User: What chemical problem does this site on nicotinamidase pose for a minibinder?

Advisor: The site combines loops with exposed backbone, a few greasy and aromatic side chains, and scattered charges. A binder has to cover the nonpolar parts while giving partners to the polar groups it takes away from water.

User: Here are the sequences.

Target: MPEEALIVVDMQRDFMPGGALPVPEGDKIIPIVNECVRKFRERGALIVATRDWHPENHISFREQGGPWPRHCVQNTPGAEFVVELPEDAVIISKATEPDKEAYSGFEGTNLAEILMEKGVKRVYVCGVATEYCVKATALDAVKHGFETYLLTDAIKGINPEDERKALEELQRAGVKLTSCSSI

Starting binder: HPLTPEERRQRRIDRLYRRIVRLNRRYRALVAEAERNGSSPELEARIEAVFDEIQALFQRVFDLKMEQ

Predicted complex (target, then binder):
């Protein structure tokens, strides 16, 4: 029974440089995330990957009046993962309905139930973007009662000041900072 | 039973999404009218006003979701 889970947040093509909604230098953490997945798998941890998985008419898109360009559309190249995941990785698709947005991998999904059923007690969070989906996922993990870690060498954000504030808020909420390099 | 703080926050978020969905329908209808019948300064102003309101509502949803 894995007591640990690694949650890889939204490492998708559209969030990389050259994608529809890029995280600056988000591609720089790809090799670090790949190494982290390998290390956690060797430890017997559950590997989870979350993804934005939007219908074409998602309410958040600019052509629908929303704040974001069209991105991570279901069954398109933009929604594809850019990291190497094991075949048995748990894939969590979020924001899949037209009328609902979700930043957290827990929001509107069965992630908490899966983690509890597997006996997970500790979660480690990495991916993009630090001040959006990574922050929201880590906060929700704490609220669900998981001992929660953030892998600071395996995250990237869009705005440096908001990223700094997000890290401070996460620590105040009880999230512990660590790194892939020290695992 | 009184609502917990988390349940109250979720209810506020749900209300904001319902408003966003209604405004999205209005936005799309106005854009479709402009495409079918040509636009005007008045129609463009209405489209912009609805778009701006939707943006503000999305920001409010974001802020609520990021509260501890």
């Amino acid at each position: 029974m894995p007591e640990e889970a690694l949650i890889v947040v939204d490492m998708q093509r559209d969030f990389m440089p050259g994608g529809a909604l890029p995280v600056p230098e988000g591609d720089k953490i790809i090799p670090i995330v790949n190494e982290c997945v390998r290390k956690f798998r060797e430890r017997g941890a559950l590997i989870v990957a979350t993804r934005d998985w939007h219908p074409e008419n998602h309410i958040s898109f600019r052509e629908q009046g929303g704040p974001w360009p069209r991105h991570c559309v279901q069954n398109t190249p933009g929604a594809e993962f850019v990291v190497e995941l094991p075949e048995d990785a748990v894939i969590i698709s979020k924001a899949t309905e037209p009328d609902k947005e979700a930043y957290s991998g827990f929001e509107g999904t069965n992630l908490a139930e899966i983690l509890m059923e597997k006996g997970v007690k500790r979660v480690y969070v990495c991916g993009v973007a630090t001040e959006y989906c990574v922050k929201a996922t880590a906060l929700d993990a704490v609220k669900h009662g998981f001992e929660t870690y953030l892998l600071t060498d395996a995250i990237k954000g869009i705005n440096p000041e908001d990223e700094r504030k997000a890290l401070e808020e996460l620590q105040r909420a009880g999230v512990k900072l660590t790194s892939c390099s020290s695992i | 039973h009184p609502l917990t703080p988390e349940e109250r926050r979720q209810r506020r978020i749900d209300r904001l999404y319902r408003r966003i969905v209604r405004l999205n329908r209005r936005y799309r209808a106005l854009v479709a009218e402009a495409e079918r019948n040509g636009s005007s300064p008045e129609l463009e102003a209405r489209i912009e006003a609805v778009f701006d309101e939707i943006q503000a509502l999305f920001q409010r949803v974001f802020d609520l979701k990021m509260e501890q």

How are changes judged?

Advisor: Each design is compared with the template, the best binder so far, which initially faces the target with two helices. All structures and outcomes are inferred from computer modelling, with nothing measured.

User: Binder Asn24, in the first helix, touches the target's Ile59 and hydrogen-bonds to Gln64. Ile54, in the second, rests on target Gly65. Does N24Q+I54M hold on more tightly?

Advisor: Seemingly yes, by a large predicted margin, and it becomes the template. Gln24 lies against Ile59 and Gln64, keeping the side-chain hydrogen bond but losing one to the backbone. Met54 still covers Gly65. Longer, flexible side chains may fit this loop better, though neither mutation can be credited alone.

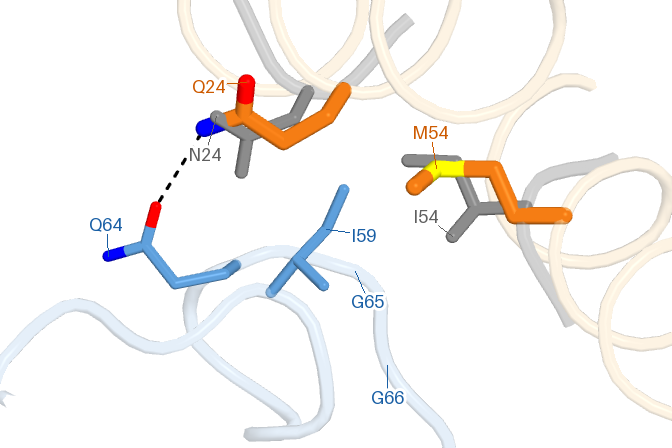
N24Q+I54M beside target Ile59, Gln64 and Gly65, with old side chains gray, new ones orange and target residues blue. These views use one predicted model apiece and draw its polar contacts as dashes; the discussion ignores those that don't recur across predictions.

User: Met66 ends the second helix, nestled among the target's Tyr103, Tyr132, Lys135 and Ala136. Is M66R worth it?

Advisor: Probably not; binding is predicted to fall sharply. No reliable pose emerges. A positive charge is plausibly unwelcome in a largely nonpolar niche beside a lysine.

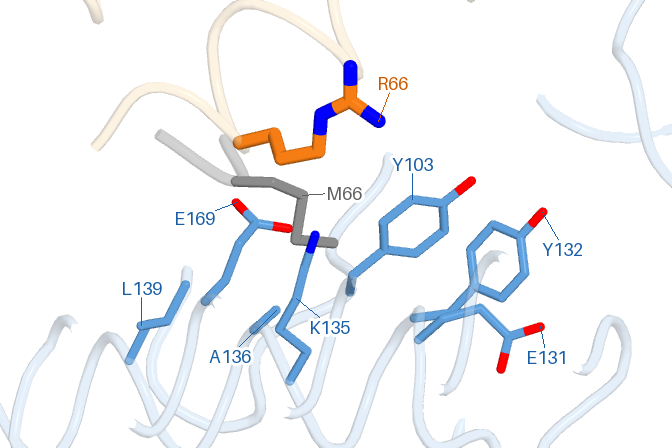
M66R with target Tyr103, Tyr132, Lys135 and Ala136.

User: A turn earlier, Phe62 sits against target Tyr103 and Tyr132. What happens to affinity with F62Y?

Advisor: Predicted affinity rises, so Tyr62 joins the template. The ring keeps both neighbors and adds a hydrogen bond to the backbone of target Glu131. The new hydroxyl likely supplies a polar anchor without sacrificing packing.

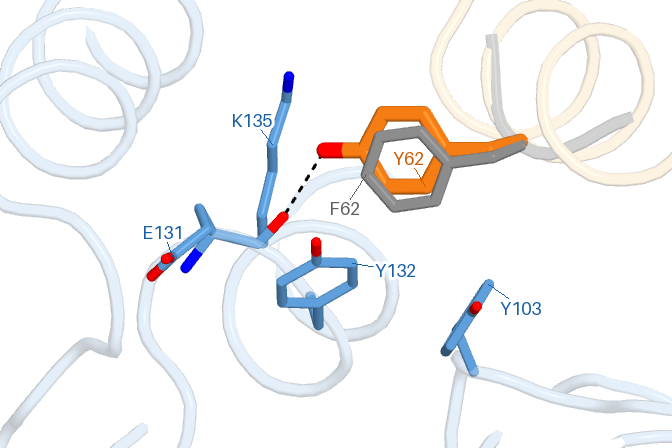
F62Y with target Tyr103, Glu131 and Tyr132.

User: Gln55, in the second helix, hydrogen-bonds to the backbone of target Gly65, while Glu67 in the tail grazes target Lys143. Does Q55Y+E67R hurt binding?

Advisor: Yes, badly in the prediction, which finds no dependable pose. Tyrosine may crowd the glycine loop, or arginine may repel Lys143; this design cannot separate the two.

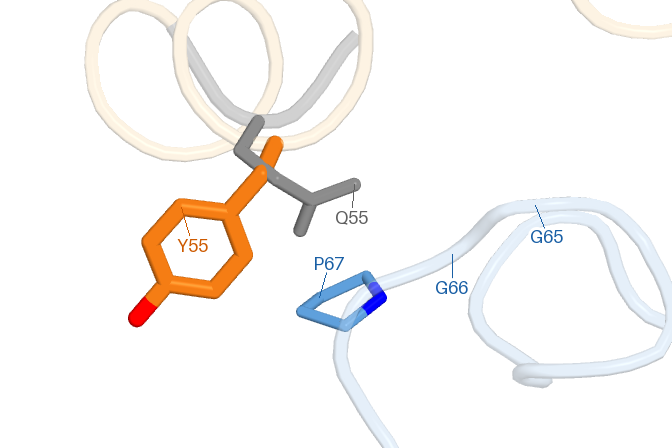
Q55Y near target Gly65, Gly66 and Pro67.

User: Arg9, in the first helix, lies near the like-charged target Lys143. Phe58, in the second, covers target Ile59, Gly66 and Pro67. Does R9S+F58V grip more tightly?

Advisor: Seemingly not; the modelled grip loosens greatly, leaving no trustworthy pose. Removing a repulsion should be harmless, so I suspect the lost ring, but the mutations come together.

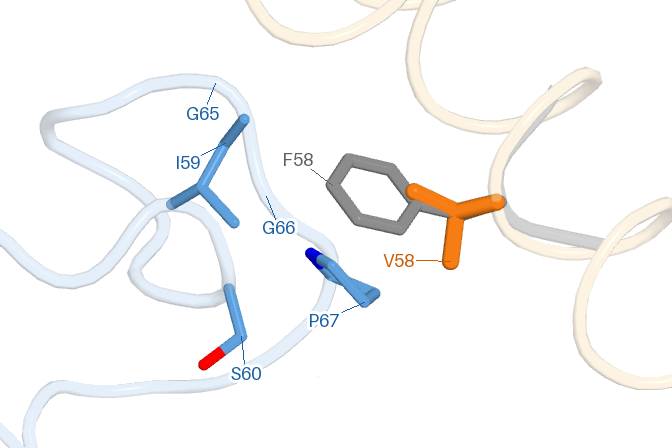
F58V laid onto the earlier design's pose, with target Ile59, Gly66 and Pro67.

User: Glu53, in the second helix, has no lasting contact with the target. Is E53R worthwhile?

Advisor: Not for binding; no change is expected, and the template stands. Arg53 also finds no steady partner, which probably explains why reversing the charge matters so little.

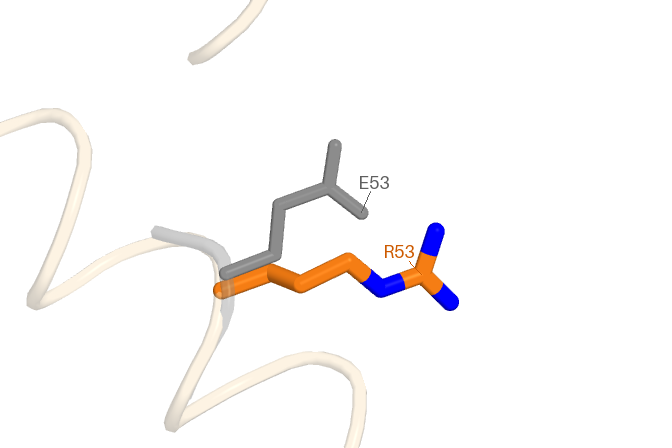
E53R, with no target residue close enough to draw.

User: Back to Gln55 and its bond to target Gly65. What does Q55N do to affinity?

Advisor: Computed affinity falls, so glutamine stays. Asn55 keeps the bond and even touches target Pro67, so the contacts don't explain the loss. The shorter amide may reach its partner less comfortably.

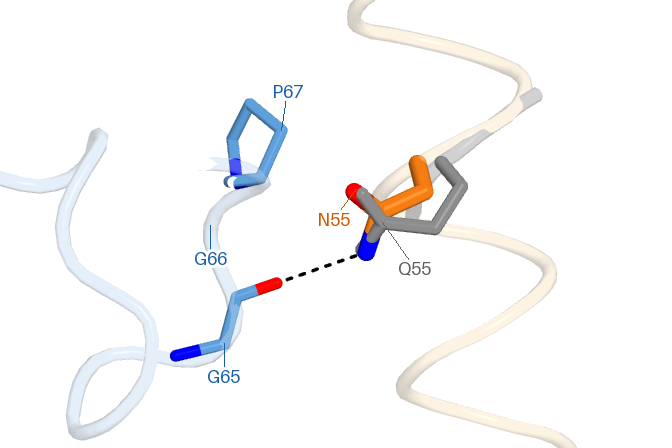
Q55N with target Gly65, Gly66 and Pro67.

User: Does Q55N+Y62F hurt? It alters that same Gln55 along with Tyr62, which bonds to target Glu131 and lies on both tyrosines.

Advisor: Yes, the predicted loss is large. Asn55 behaves as before, while Phe62 keeps its packing but loses the Glu131 bond. The drop exceeds that of Q55N alone, again suggesting that the hydroxyl matters.

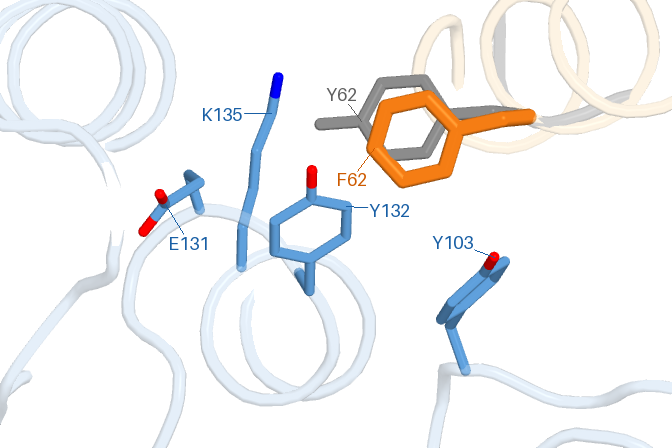
Y62F with target Tyr103, Glu131 and Tyr132.

User: Tyr27, in the first helix, leans on target Gln64 and Gly65. Does the Y27Q variant hold tighter?

Advisor: Seemingly not; its predicted grip loosens. Gln27 only brushes Gly65, and binder Gln24 loses its Ile59 contact and trades its bond to the Gln64 side chain for one to the backbone. The broad ring probably covers the loop and keeps its neighbor positioned.

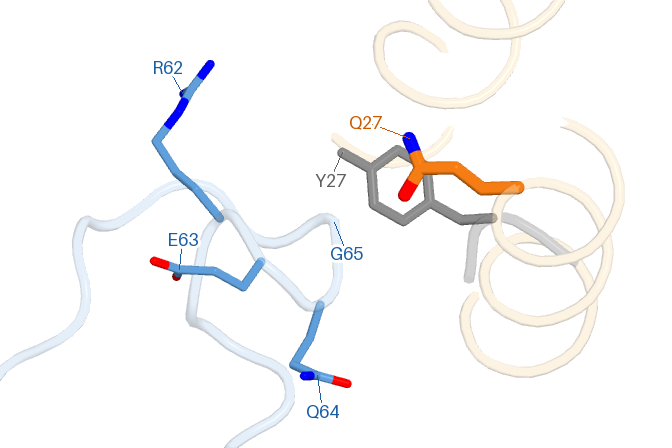
Y27Q with target Gln64 and Gly65.

User: I'm thinking about Q55E, at the glutamine that bonds to target Gly65. Worth it?

Advisor: Probably not; a steep fall in binding is predicted. Glu55 makes no steady contact. Although similar in size, glutamate cannot donate a hydrogen bond, and a backbone carbonyl would need a donor.

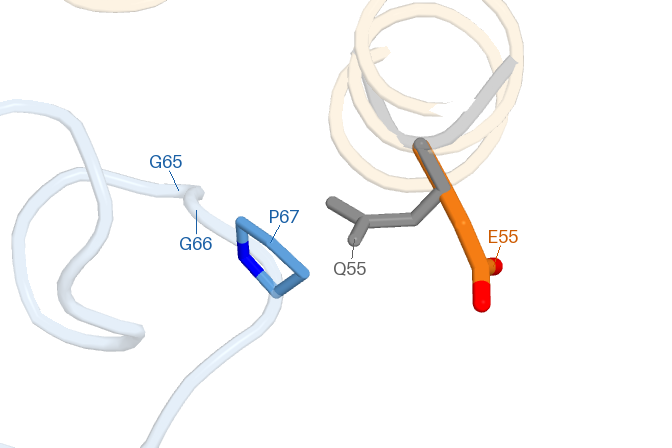
Q55E beside target Gly65, Gly66 and Pro67.

User: What happens with F58I alone, replacing the ring that covers target Ile59, Gly66 and Pro67?

Advisor: Predicted affinity drops heavily, and the pose becomes uncertain. Isoleucine is greasy too, so the flat ring's size and shape seem to be what counts. That also fits the design carrying Val58.

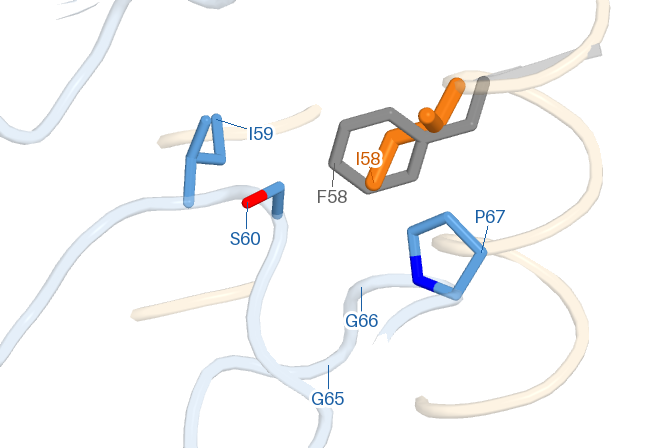
F58I with target Ile59, Gly66 and Pro67.

User: Arg28, in the first helix, rests against target Gln64. Does R28P hurt?

Advisor: Yes, severely in the model. Pro28 has no steady contact, and binder Gln24 and Tyr27 shift their hold on the loop. Besides removing the long side chain, proline probably distorts the helix.

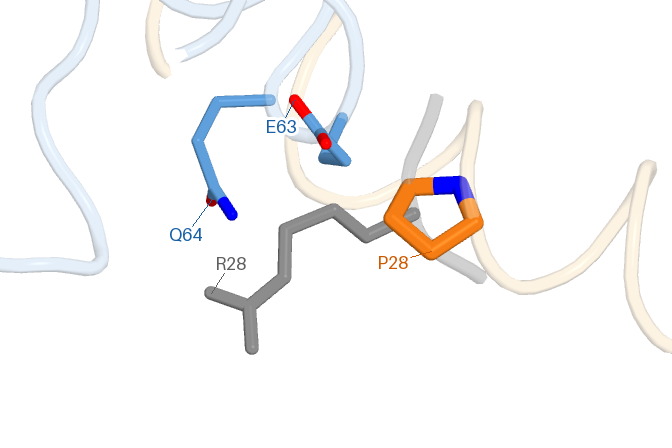
R28P near target Glu63 and Gln64.

User: Ile20, also in the first helix, packs against target Ile59. Does I20L hold on more tightly?

Advisor: Seemingly yes; a gain is predicted, and Leu20 enters the template. It hardly touches Ile59, but binder Tyr17 now meets target Lys100 and bonds to the Glu101 backbone. Those contacts also appear with E53R, without benefit, so they are an incomplete explanation. Leucine's greater preference for helices may contribute.

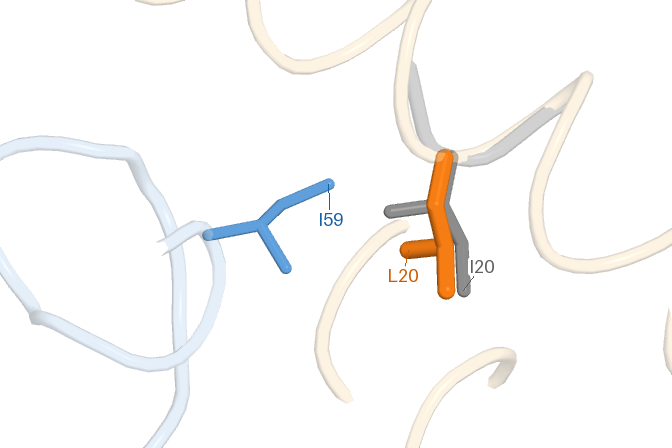
I20L next to target Ile59.

User: Gln68, at the tip of the tail, touches target Leu139. Is Q68L worth making?

Advisor: Not for binding; little change is expected, so Gln68 stays. Leu68 moves onto target Lys143 and Ala173, while binder Met66 gains Leu139 and loses Tyr103. These exchanges may simply cancel.

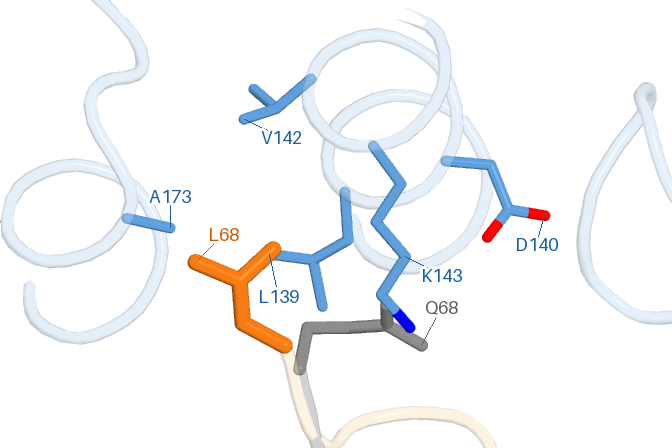
Q68L with target Leu139, Lys143 and Ala173.

User: Lys65, in the second helix, forms a salt bridge with target Glu107 and bonds to the Glu101 backbone. What does K65F do to affinity?

Advisor: Modelled affinity falls a long way. Phe65 lies against target Tyr103 and Glu107 but makes neither polar interaction. Extra packing apparently cannot replace a positive charge on this acidic patch.

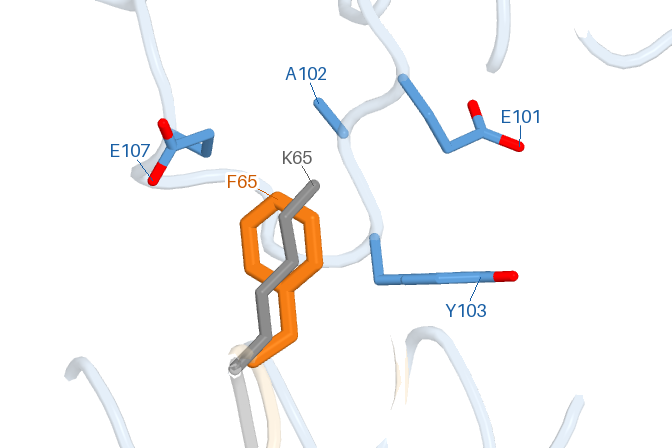
K65F with target Glu101, Tyr103 and Glu107.

User: Does R28E hurt, given that Arg28 lies on target Gln64?

Advisor: Yes, a large loss is predicted. Glu28 makes no steady contact and may be repelled by target Glu63. Glutamate suits helices, so losing arginine's reach or charge could matter with proline as well.

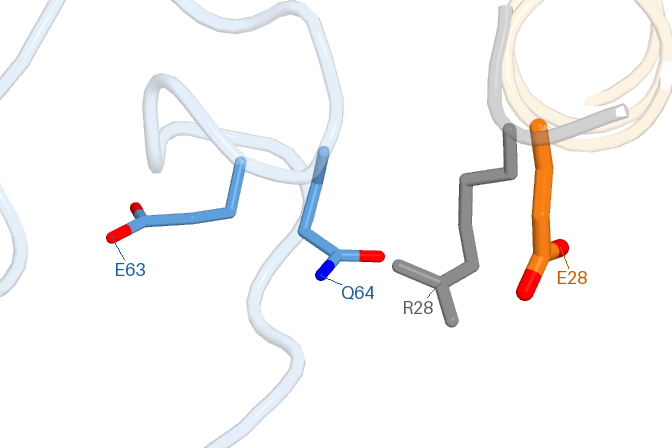
R28E near target Glu63 and Gln64.

User: Does M66F grip more tightly than the methionine among target Tyr103, Tyr132, Lys135 and Ala136?

Advisor: Seemingly not; the computed grip is much weaker. Phe66 misses Tyr132, while binder Tyr62 loses Tyr103 and Lys65 no longer packs against Glu107. The rigid ring probably displaces its neighbors. Together with M66R, this suggests a niche that needs both neutrality and flexibility.

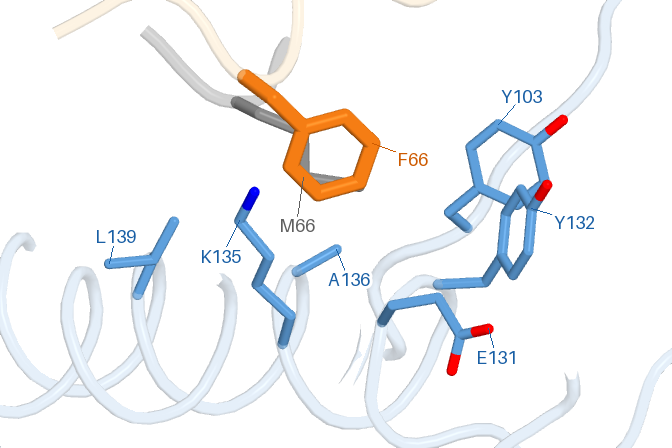
M66F with target Tyr103, Tyr132, Lys135 and Ala136.

User: Which design comes out best overall?

Advisor: The one carrying I20L+N24Q+I54M+F62Y. It is predicted to bind far better than the starting binder, with a confidently modelled interface.

Final binder: HPLTPEERRQRRIDRLYRRLVRLQRRYRALVAEAERNGSSPELEARIEAVFDEMQALFQRVYDLKMEQ

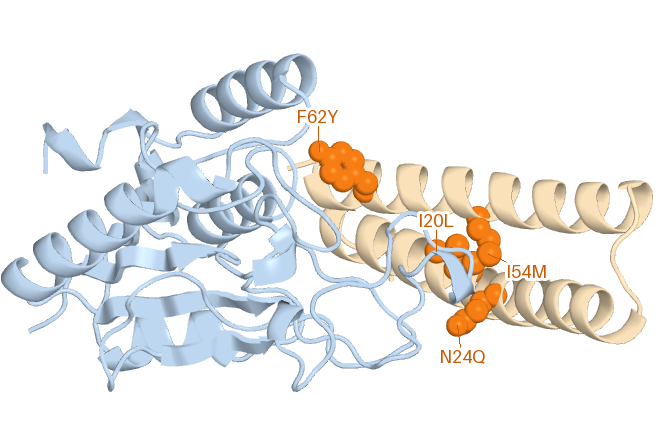
The final complex, with the target pale blue, the binder pale orange and side chains that differ from the start as orange spheres.

User: So what does this target want from a binder?

Advisor: Along the target's Ile59 to Pro67 stretch, the predictions favor aromatic rings at binder positions 27 and 58, glutamine's long hydrogen-bond donor at 55, and arginine at 28. They also favor Gln24 and Met54 as a pair, and leucine at 20.

Around the target's Tyr103 and Tyr132, they favor tyrosine at 62 to reach the Glu131 backbone, lysine at 65 to pair with Glu107, and flexible, nonpolar methionine at 66. Positions 53 and 68 tolerate the substitutions tried.

They argue against a shorter or acidic side chain at 55, losing the ring at 27 or 58, proline or glutamate at 28, an aromatic in place of the charge at 65, and a charged or rigid, bulky residue at 66.